# A nanobody interface with the ribonuclease VapC

## The starting design

The starting design is a 117-residue nanobody that meets the ribonuclease VapC, from a Flavobacteriales bacterium, with all three of its CDR loops.

Target: MSGESLVLDTNVALFLLRGDRSAADAIAGQRVVISFITYMELLSKPGMSRAETKAVTAFVNEWPMIELDARIMEEAIRLRKTYRLKIPDAIVAATALTQQIPLLTADGDFERIKDEVAVLMYEV

Starting nanobody: QVQLVESGGGLVQPGGSLRLSCAASRSTIRYWDVGWYRQAPGKERESVASHFYGQPPEYADSVKGRFTISRDNAKNTVYLQMNSLKPEDTAVYYCTTKGLLTPRESWGQGTQVTVSS

Folding the sequences together gives this model.
């Protein structure tokens, strides 16, 4: 198999959808997965037309989604307490941690967890 | 802002074939809707082929079975394969794209296709 796996946060997924070439280059040759919370955030974005919803649905179905389970939940609780993350960020971080794969993100709040999770910062 | 450049047009005899290319730069169009329009002299632009992301291609009735839209994501390029060309296919062909959550379509400069004996 070529490439390593990456977890994307919601913002990076949005940059890809908007055609950002740097985001596309960052995932080139990589397997991408998304967390359950990223799935929810993308599909619940207010103001999407029917066509936009179909496109976002096709996008999220292109990638494996990691469901929220007890292991991810326990790690999200711990990471939130330890690093003062918001709940959605803690779930994303816990997903990356339990899957043992890097998180690609534009959110500087994830700098806090670099001791436990390989965090790849995408510059906007 | 995405930039689109069409190529591959030219003069061809009836029954011939051409492949148009539309190279996109400054943005990846992998997850975008794409299409081809054409405009003959003195006529309005008309849709020829479209490919909405995640859906099958659609075609104008006048070109079904003869034209095929496709993409190459690695080259960030859209194609229009045109077979069994007829004089009424003579037009300037334009590539279009529309990204998710963008307010309007982007258009290329166009490429001339002329079908005549």

Numbering is sequential along each chain, rather than by an antibody scheme. In CDR1, Thr28 and Trp32 hydrogen-bond to the target backbone at Gly19 and Leu17, Arg30 forms a salt bridge with target Glu62, and Tyr31 rests against target Leu16, Leu17 and Phe59. Tyr53 of CDR2 and Leu100 of CDR3 lie on the helical stretch spanning target Glu52 to Glu62.

All structures and binding effects here are a prediction model's estimates, and none has been measured. Each candidate carries mutations in the nanobody and is compared with the parent sequence, the best design up to that point.

## The CDR2 edge and CDR1

The first candidate changes glutamine 55, which only grazes target Lys54, to tyrosine. It is predicted to be a much weaker binder than the parent sequence. No reliable binding mode emerges. A rigid ring may fit this edge poorly, although so slight an original contact explains little.

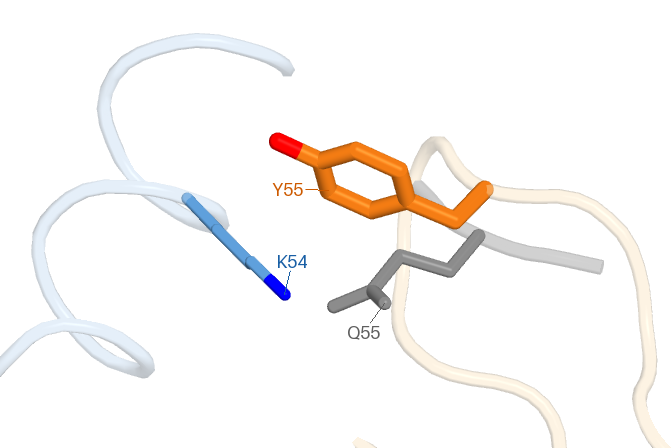
Glutamine 55 to tyrosine near target Lys54, with the old side chain gray, the new one orange and target residues blue. In every panel, a dashed line is a polar contact in that particular model; some don't hold up in repeat predictions, and the text doesn't count them.

Threonine 28 shares a backbone hydrogen bond with target Gly19 and contacts both it and Ala24. With threonine 28 to arginine, the modelled binder appears to hold the target far less tightly. Its placement becomes uncertain, perhaps because a long, charged side chain cannot fit where the two backbones meet.

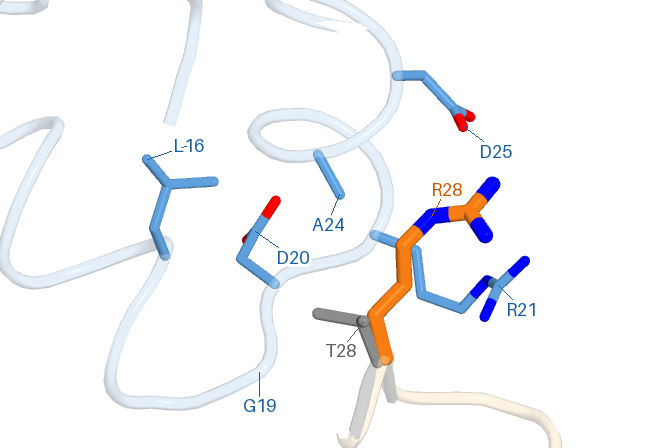
Threonine 28 to arginine, overlaid on the earlier pose, near target Gly19, Asp20, Arg21 and Ala24.

Next, arginine 30 to proline alters the partner of target Glu62, and glutamine 55 to tryptophan alters the residue beside target Lys54. Should the binder carry both, its affinity is expected to fall sharply. The model finds no dependable pose. Proline cannot form the salt bridge and position 55 again holds a ring, so either could be responsible.

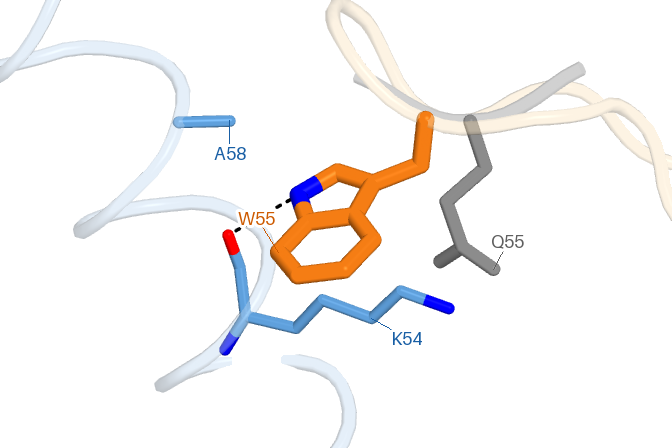
Glutamine 55 to tryptophan near target Lys54 and Ala58.

## CDR3 against the target helices

Leucine 100 contacts target Leu17, Glu52 and Ala55. The leucine 100 to valine candidate is predicted to be the stronger binder, and becomes the parent sequence. Valine keeps the Glu52 and Ala55 contacts, while both it and binder Tyr31 lose touch with target Leu17. The contacts do not explain the gain, though a shorter side chain may seat more easily.

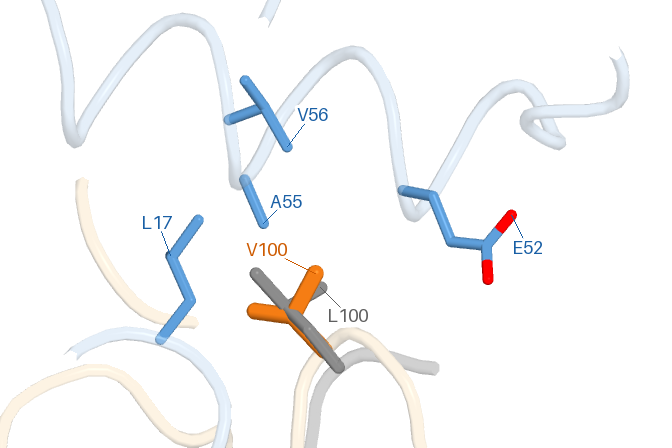
Leucine 100 to valine among target Leu17, Glu52, Ala55 and Val56.

Neighbouring glycine 99 has no lasting contact with the target. With glycine 99 to proline, the binder appears in the model to bind about as tightly, so the parent sequence stays. Proline also stands clear of the target. Binder Thr28 gains contacts with target Gly19 and Arg21, and Leu101 trades target Arg18 for Glu52, apparently without net benefit.

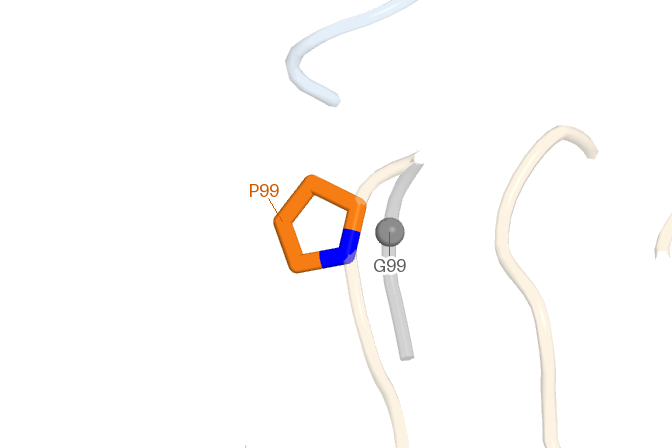
Glycine 99 to proline, with no target residue close enough to be drawn.

## The CDR1 side chains

Tyrosine 31 lies against target Leu16 and Phe59. Should the binder carry tyrosine 31 to glycine, its computed affinity drops steeply. No convincing complex forms, probably because removing the ring leaves this hydrophobic patch uncovered and loosens the loop.

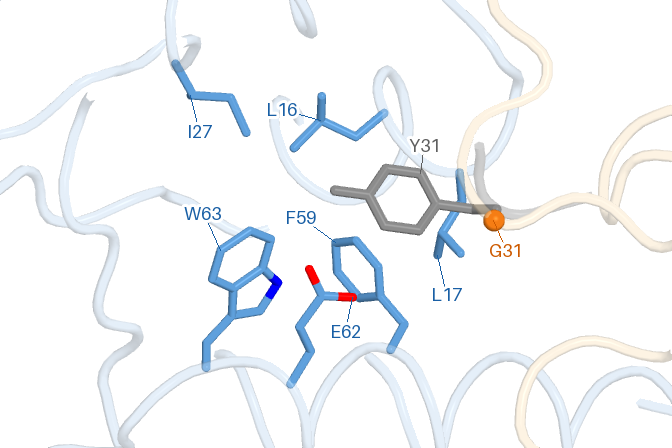
Tyrosine 31 to glycine, overlaid on the earlier pose, near target Leu16, Phe59 and Trp63.

The next candidate combines arginine 26 to serine, threonine 28 to leucine, tyrosine 31 to valine and tyrosine 53 to phenylalanine. The original residues respectively brush target Arg21, bond to Gly19, cover Leu16 and Phe59, and hydrogen-bond to Glu62. The candidate is predicted to bind far more weakly and cannot be placed reliably. Losing the ring at 31 or the hydroxyl at 53 could matter, but neither is isolated.

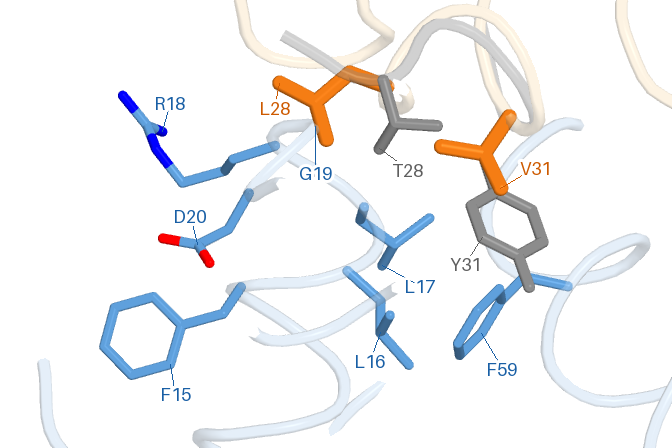
Threonine 28 to leucine and tyrosine 31 to valine, overlaid on the earlier pose, near target Leu16, Gly19 and Phe59.

Tyrosine 31 to phenylalanine removes just the hydroxyl from the ring on target Leu16 and Phe59. With it, the modelled binder appears to bind more tightly, and the mutation is carried forward. Phenylalanine keeps both contacts and adds target Trp63. A wholly nonpolar ring probably settles better here, since it has no hydroxyl to strip of water.

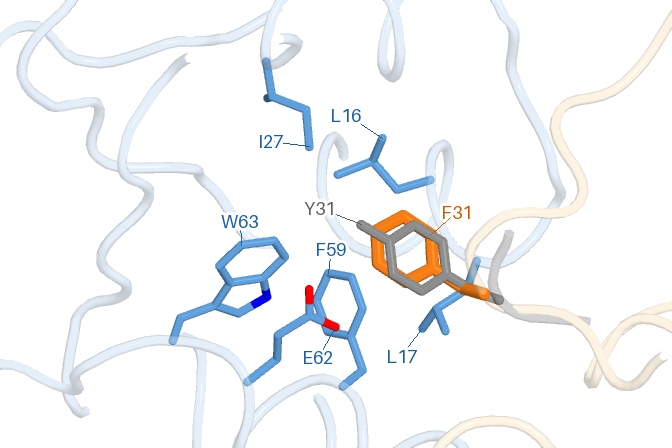
Tyrosine 31 to phenylalanine among target Leu16, Phe59 and Trp63.

Tryptophan 32 hydrogen-bonds to the backbone of target Leu17 and leans on Arg18 and Gly19. Should the binder carry tryptophan 32 to serine, its affinity is expected to hold steady, and the parent sequence remains. Serine scarcely reaches Gly19, and CDR3 loses contacts with target Glu52 and Arg18. New contacts may compensate: binder Phe31 reaches target Ile27, and the backbones of binder Ala24 and Val100 bond to target Arg21 and Leu17, respectively.

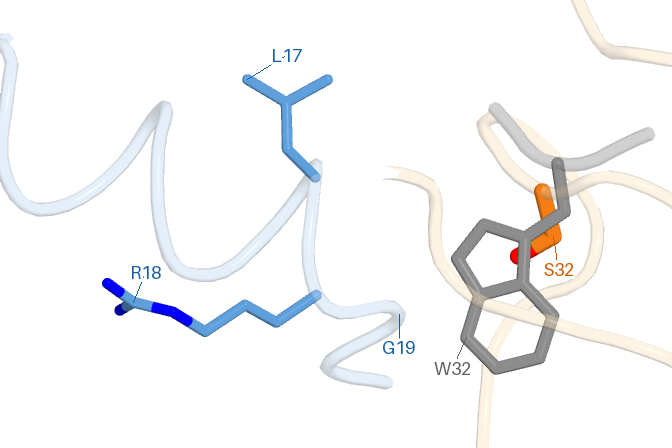
Tryptophan 32 to serine beside target Leu17, Arg18 and Gly19.

## Across CDR1 and CDR3

Arginine 30 to valine and phenylalanine 31 to isoleucine alter the Glu62 salt bridge and the ring on the target's hydrophobic patch. They come with valine 100 to isoleucine, at target Leu17, Glu52 and Ala55, and leucine 101 to glycine, at target Arg18. This candidate is computed to be much the weaker binder. It has no trustworthy pose, plausibly because several supports disappear together.

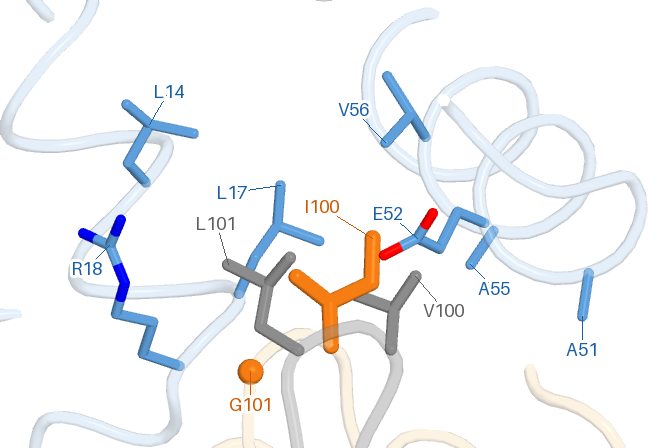
Valine 100 to isoleucine and leucine 101 to glycine, overlaid on the earlier pose, near target Leu17, Arg18 and Glu52.

Threonine 28 to serine, at target Gly19 and Ala24, is paired with glutamate 105 to glycine, which lies off the interface. With these, the binder appears in the prediction to bind less tightly. Serine keeps the Gly19 backbone bond but loses Ala24, and glycine makes no contact. The cost could come from the missing methyl group or a more flexible CDR3.

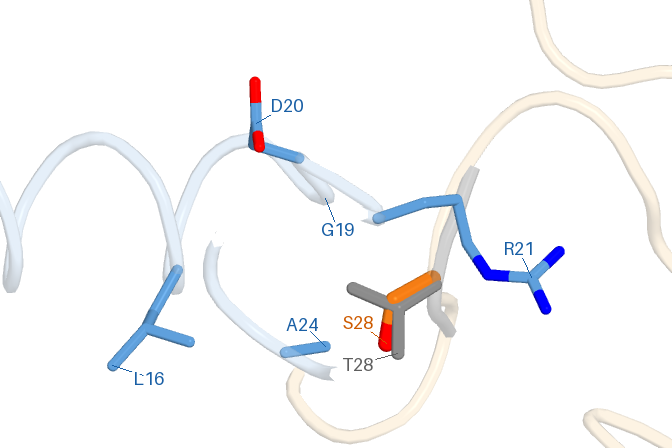
Threonine 28 to serine near target Gly19, Arg21 and Ala24.

Another candidate joins phenylalanine 31 to tyrosine, tryptophan 32 to methionine, glutamine 55 to leucine and valine 100 to leucine. Gln55 has no persistent contact here, while the others cover the target's hydrophobic patch, Leu17 to Gly19, Glu52 and Ala55. Should the binder carry all four, its predicted affinity falls a long way. The pose is unresolved. Reversing two earlier gains probably contributes, though the other mutations may too.

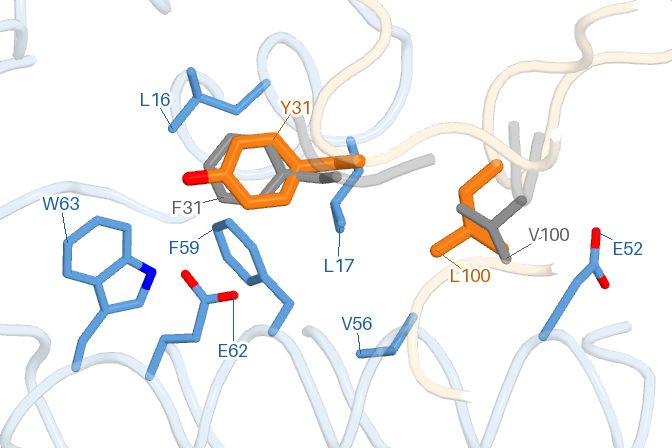
Phenylalanine 31 to tyrosine and valine 100 to leucine near target Leu16, Leu17, Glu52 and Phe59.

Threonine 28 to serine, at target Gly19 and Ala24, now accompanies glycine 99 to proline, threonine 102 to valine and arginine 104 to glutamate, three positions without stable target contacts. The candidate is predicted to be the stronger binder, and all four mutations enter the parent sequence. Ser28 retains its backbone bond, and Val102 replaces Leu101 against target Arg18. Valine may suit the nonpolar stem of that arginine, and glutamate the nearby positive charge, but no single mutation can be credited.

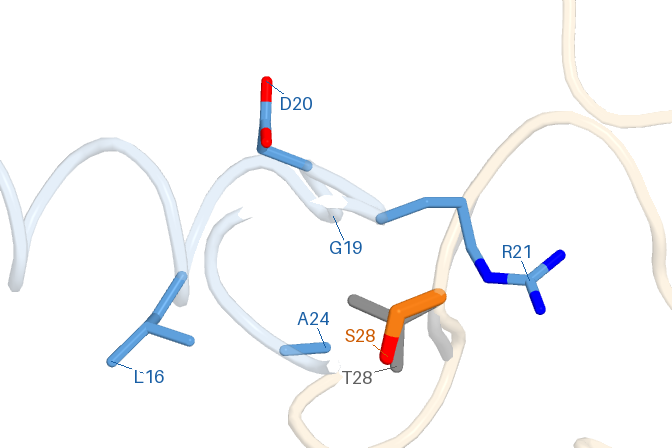
Threonine 28 to serine near target Leu16, Gly19 and Ala24.

## CDR1 and its neighbouring loops

Arginine 30 still pairs with target Glu62. With arginine 30 to asparagine, the modelled binder appears to bind less tightly. Asparagine only skims target Ala24, and presumably lacks both the reach and the charge to engage the glutamate.

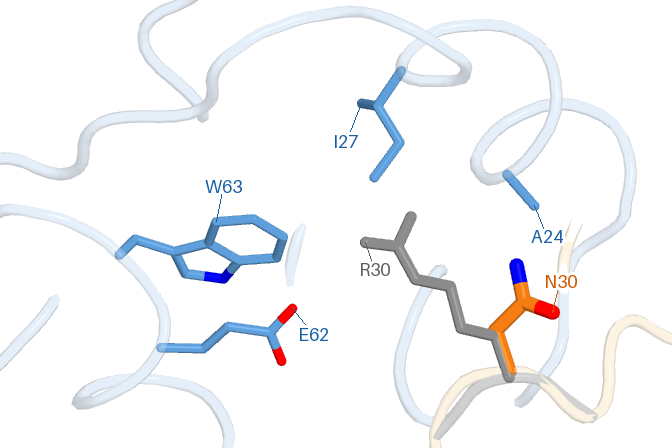
Arginine 30 to asparagine near target Ala24 and Glu62.

Tryptophan 32 to serine, at target Leu17 to Gly19, is next combined with phenylalanine 52 to proline, a CDR2 position with no regular target contact. Should the binder carry both, its affinity is expected to rise, and this candidate becomes the parent sequence. Neither new residue holds the target directly. Instead, binder Ser25 bonds to target Arg21, Ser27 meets Gly19, and Phe31 reaches Ile27. The loops may settle closer, but serine alone was neutral in an earlier parent, so the gain may depend on the proline or the changed background.

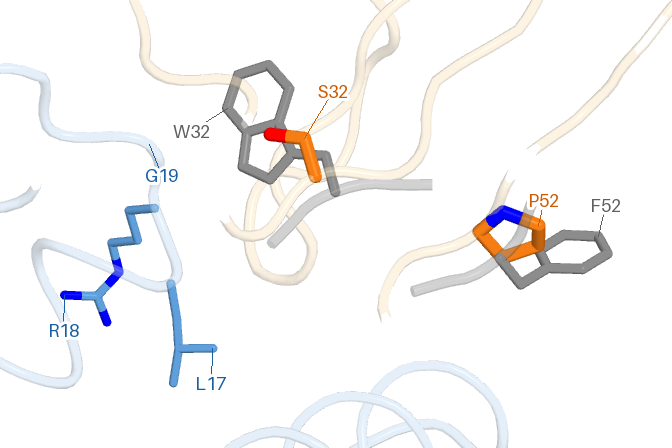
Tryptophan 32 to serine and phenylalanine 52 to proline, with target Leu17, Arg18 and Gly19.

Arginine 30 to asparagine, at the salt bridge, is then joined by leucine 101 to isoleucine. Leu101 now contacts target Leu17 and Glu52 and shares a backbone hydrogen bond with Leu17. The candidate is predicted to be a far weaker binder. The salt bridge is gone, and isoleucine adds a contact with target Arg18 but loses the backbone bond. The drop exceeds that seen earlier with asparagine alone, suggesting an additional cost at 101, although the parents differ.

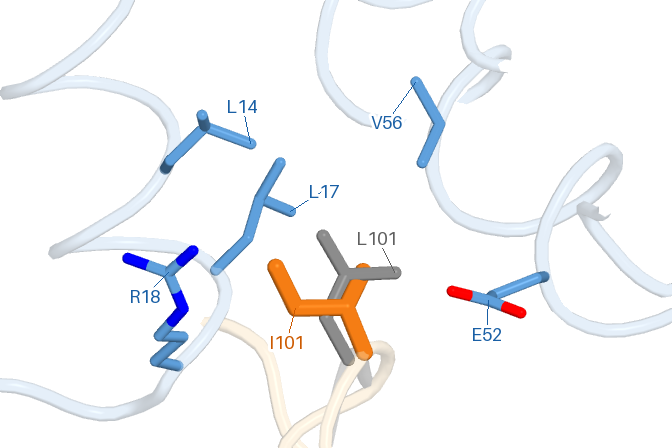
Leucine 101 to isoleucine near target Leu17, Arg18 and Glu52.

Arginine 26 lightly touches target Arg21, while phenylalanine 31 contacts target Leu16, Leu17, Ile27, Phe59 and Trp63. With arginine 26 to aspartate and phenylalanine 31 to leucine, the computed binder appears to bind much less tightly. Aspartate lies against Arg21, but leucine retains only Leu16 and Phe59, and the backbone bonds from binder Ser25 and Ser28 vanish. An underfilled patch and a shifted CDR1 are likely causes, though the two mutations are not separated.

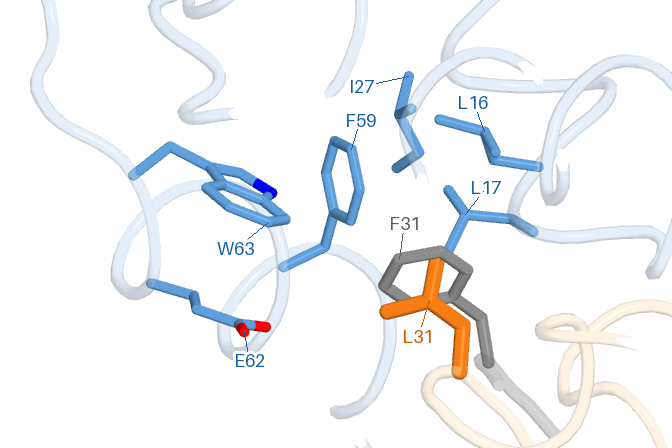
Phenylalanine 31 to leucine among target Leu16, Leu17, Ile27, Phe59 and Trp63.

Serine 28 bonds to the backbone of target Gly19 and touches Arg21. Should the binder carry serine 28 to asparagine, its predicted affinity stays about level, so serine is retained. Asparagine preserves that bond, adds others to the backbone of target Leu16 and Asp20, and exchanges Arg21 for Ala24. The new bonds may merely repay the cost of burying an amide.

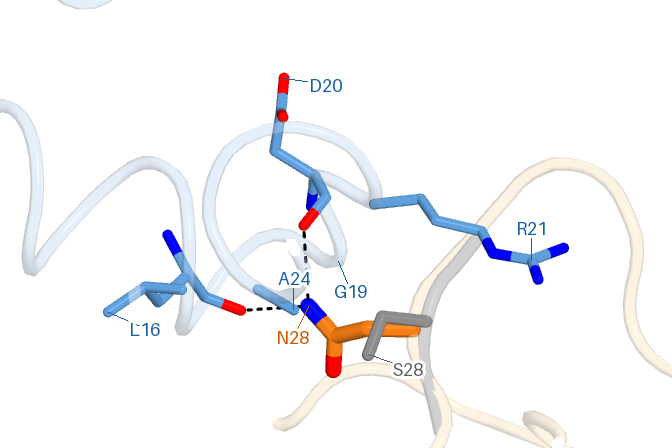
Serine 28 to asparagine near target Leu16, Gly19, Asp20 and Ala24.

## The assembled interface

The best design overall carries Ser28, Phe31, Ser32, Pro52, Pro99, Val100, Val102 and Glu104. It has a confidently modelled interface and is predicted to bind far better than the starting design.

Final nanobody: QVQLVESGGGLVQPGGSLRLSCAASRSSIRFSDVGWYRQAPGKERESVASHPYGQPPEYADSVKGRFTISRDNAKNTVYLQMNSLKPEDTAVYYCTTKPVLVPEESWGQGTQVTVSS

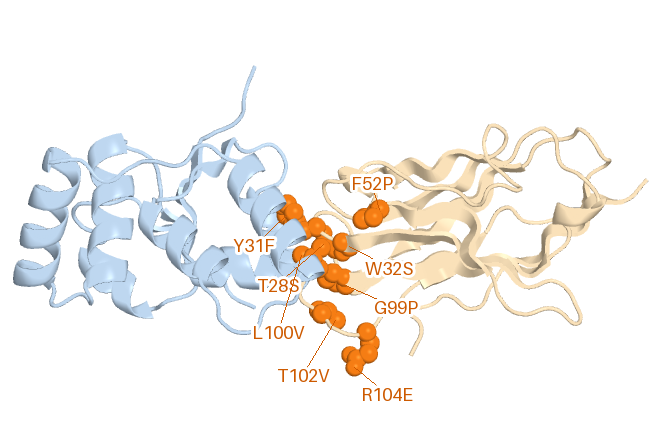
The whole final complex, with the target pale blue, the binder pale orange and side chains that differ from the start as orange spheres.

## What VapC wants from a binder

The predictions favor phenylalanine at binder position 31, covering target Leu16, Leu17, Ile27, Phe59 and Trp63. Beside it, target Glu62 takes a salt bridge from Arg30 and a hydrogen bond from Tyr53, although the latter was never changed alone.

Along target Leu17 to Arg21, the predictions favor close backbone contact. Position 28 accommodates a small polar residue such as threonine, serine or asparagine, and position 32 needs no large ring. In CDR3, valine is preferred over leucine at 100. In the final model, Val100 and Leu101 both bond to the backbone of target Leu17, while Pro99 and Val102 rest against target Arg18.

The predictions argue against losing the charge at 30, losing the ring at 31, and placing arginine at 28 or an aromatic residue at 55. Extra contacts alone do not guarantee better predicted binding, and a mutation's value may depend on its companions.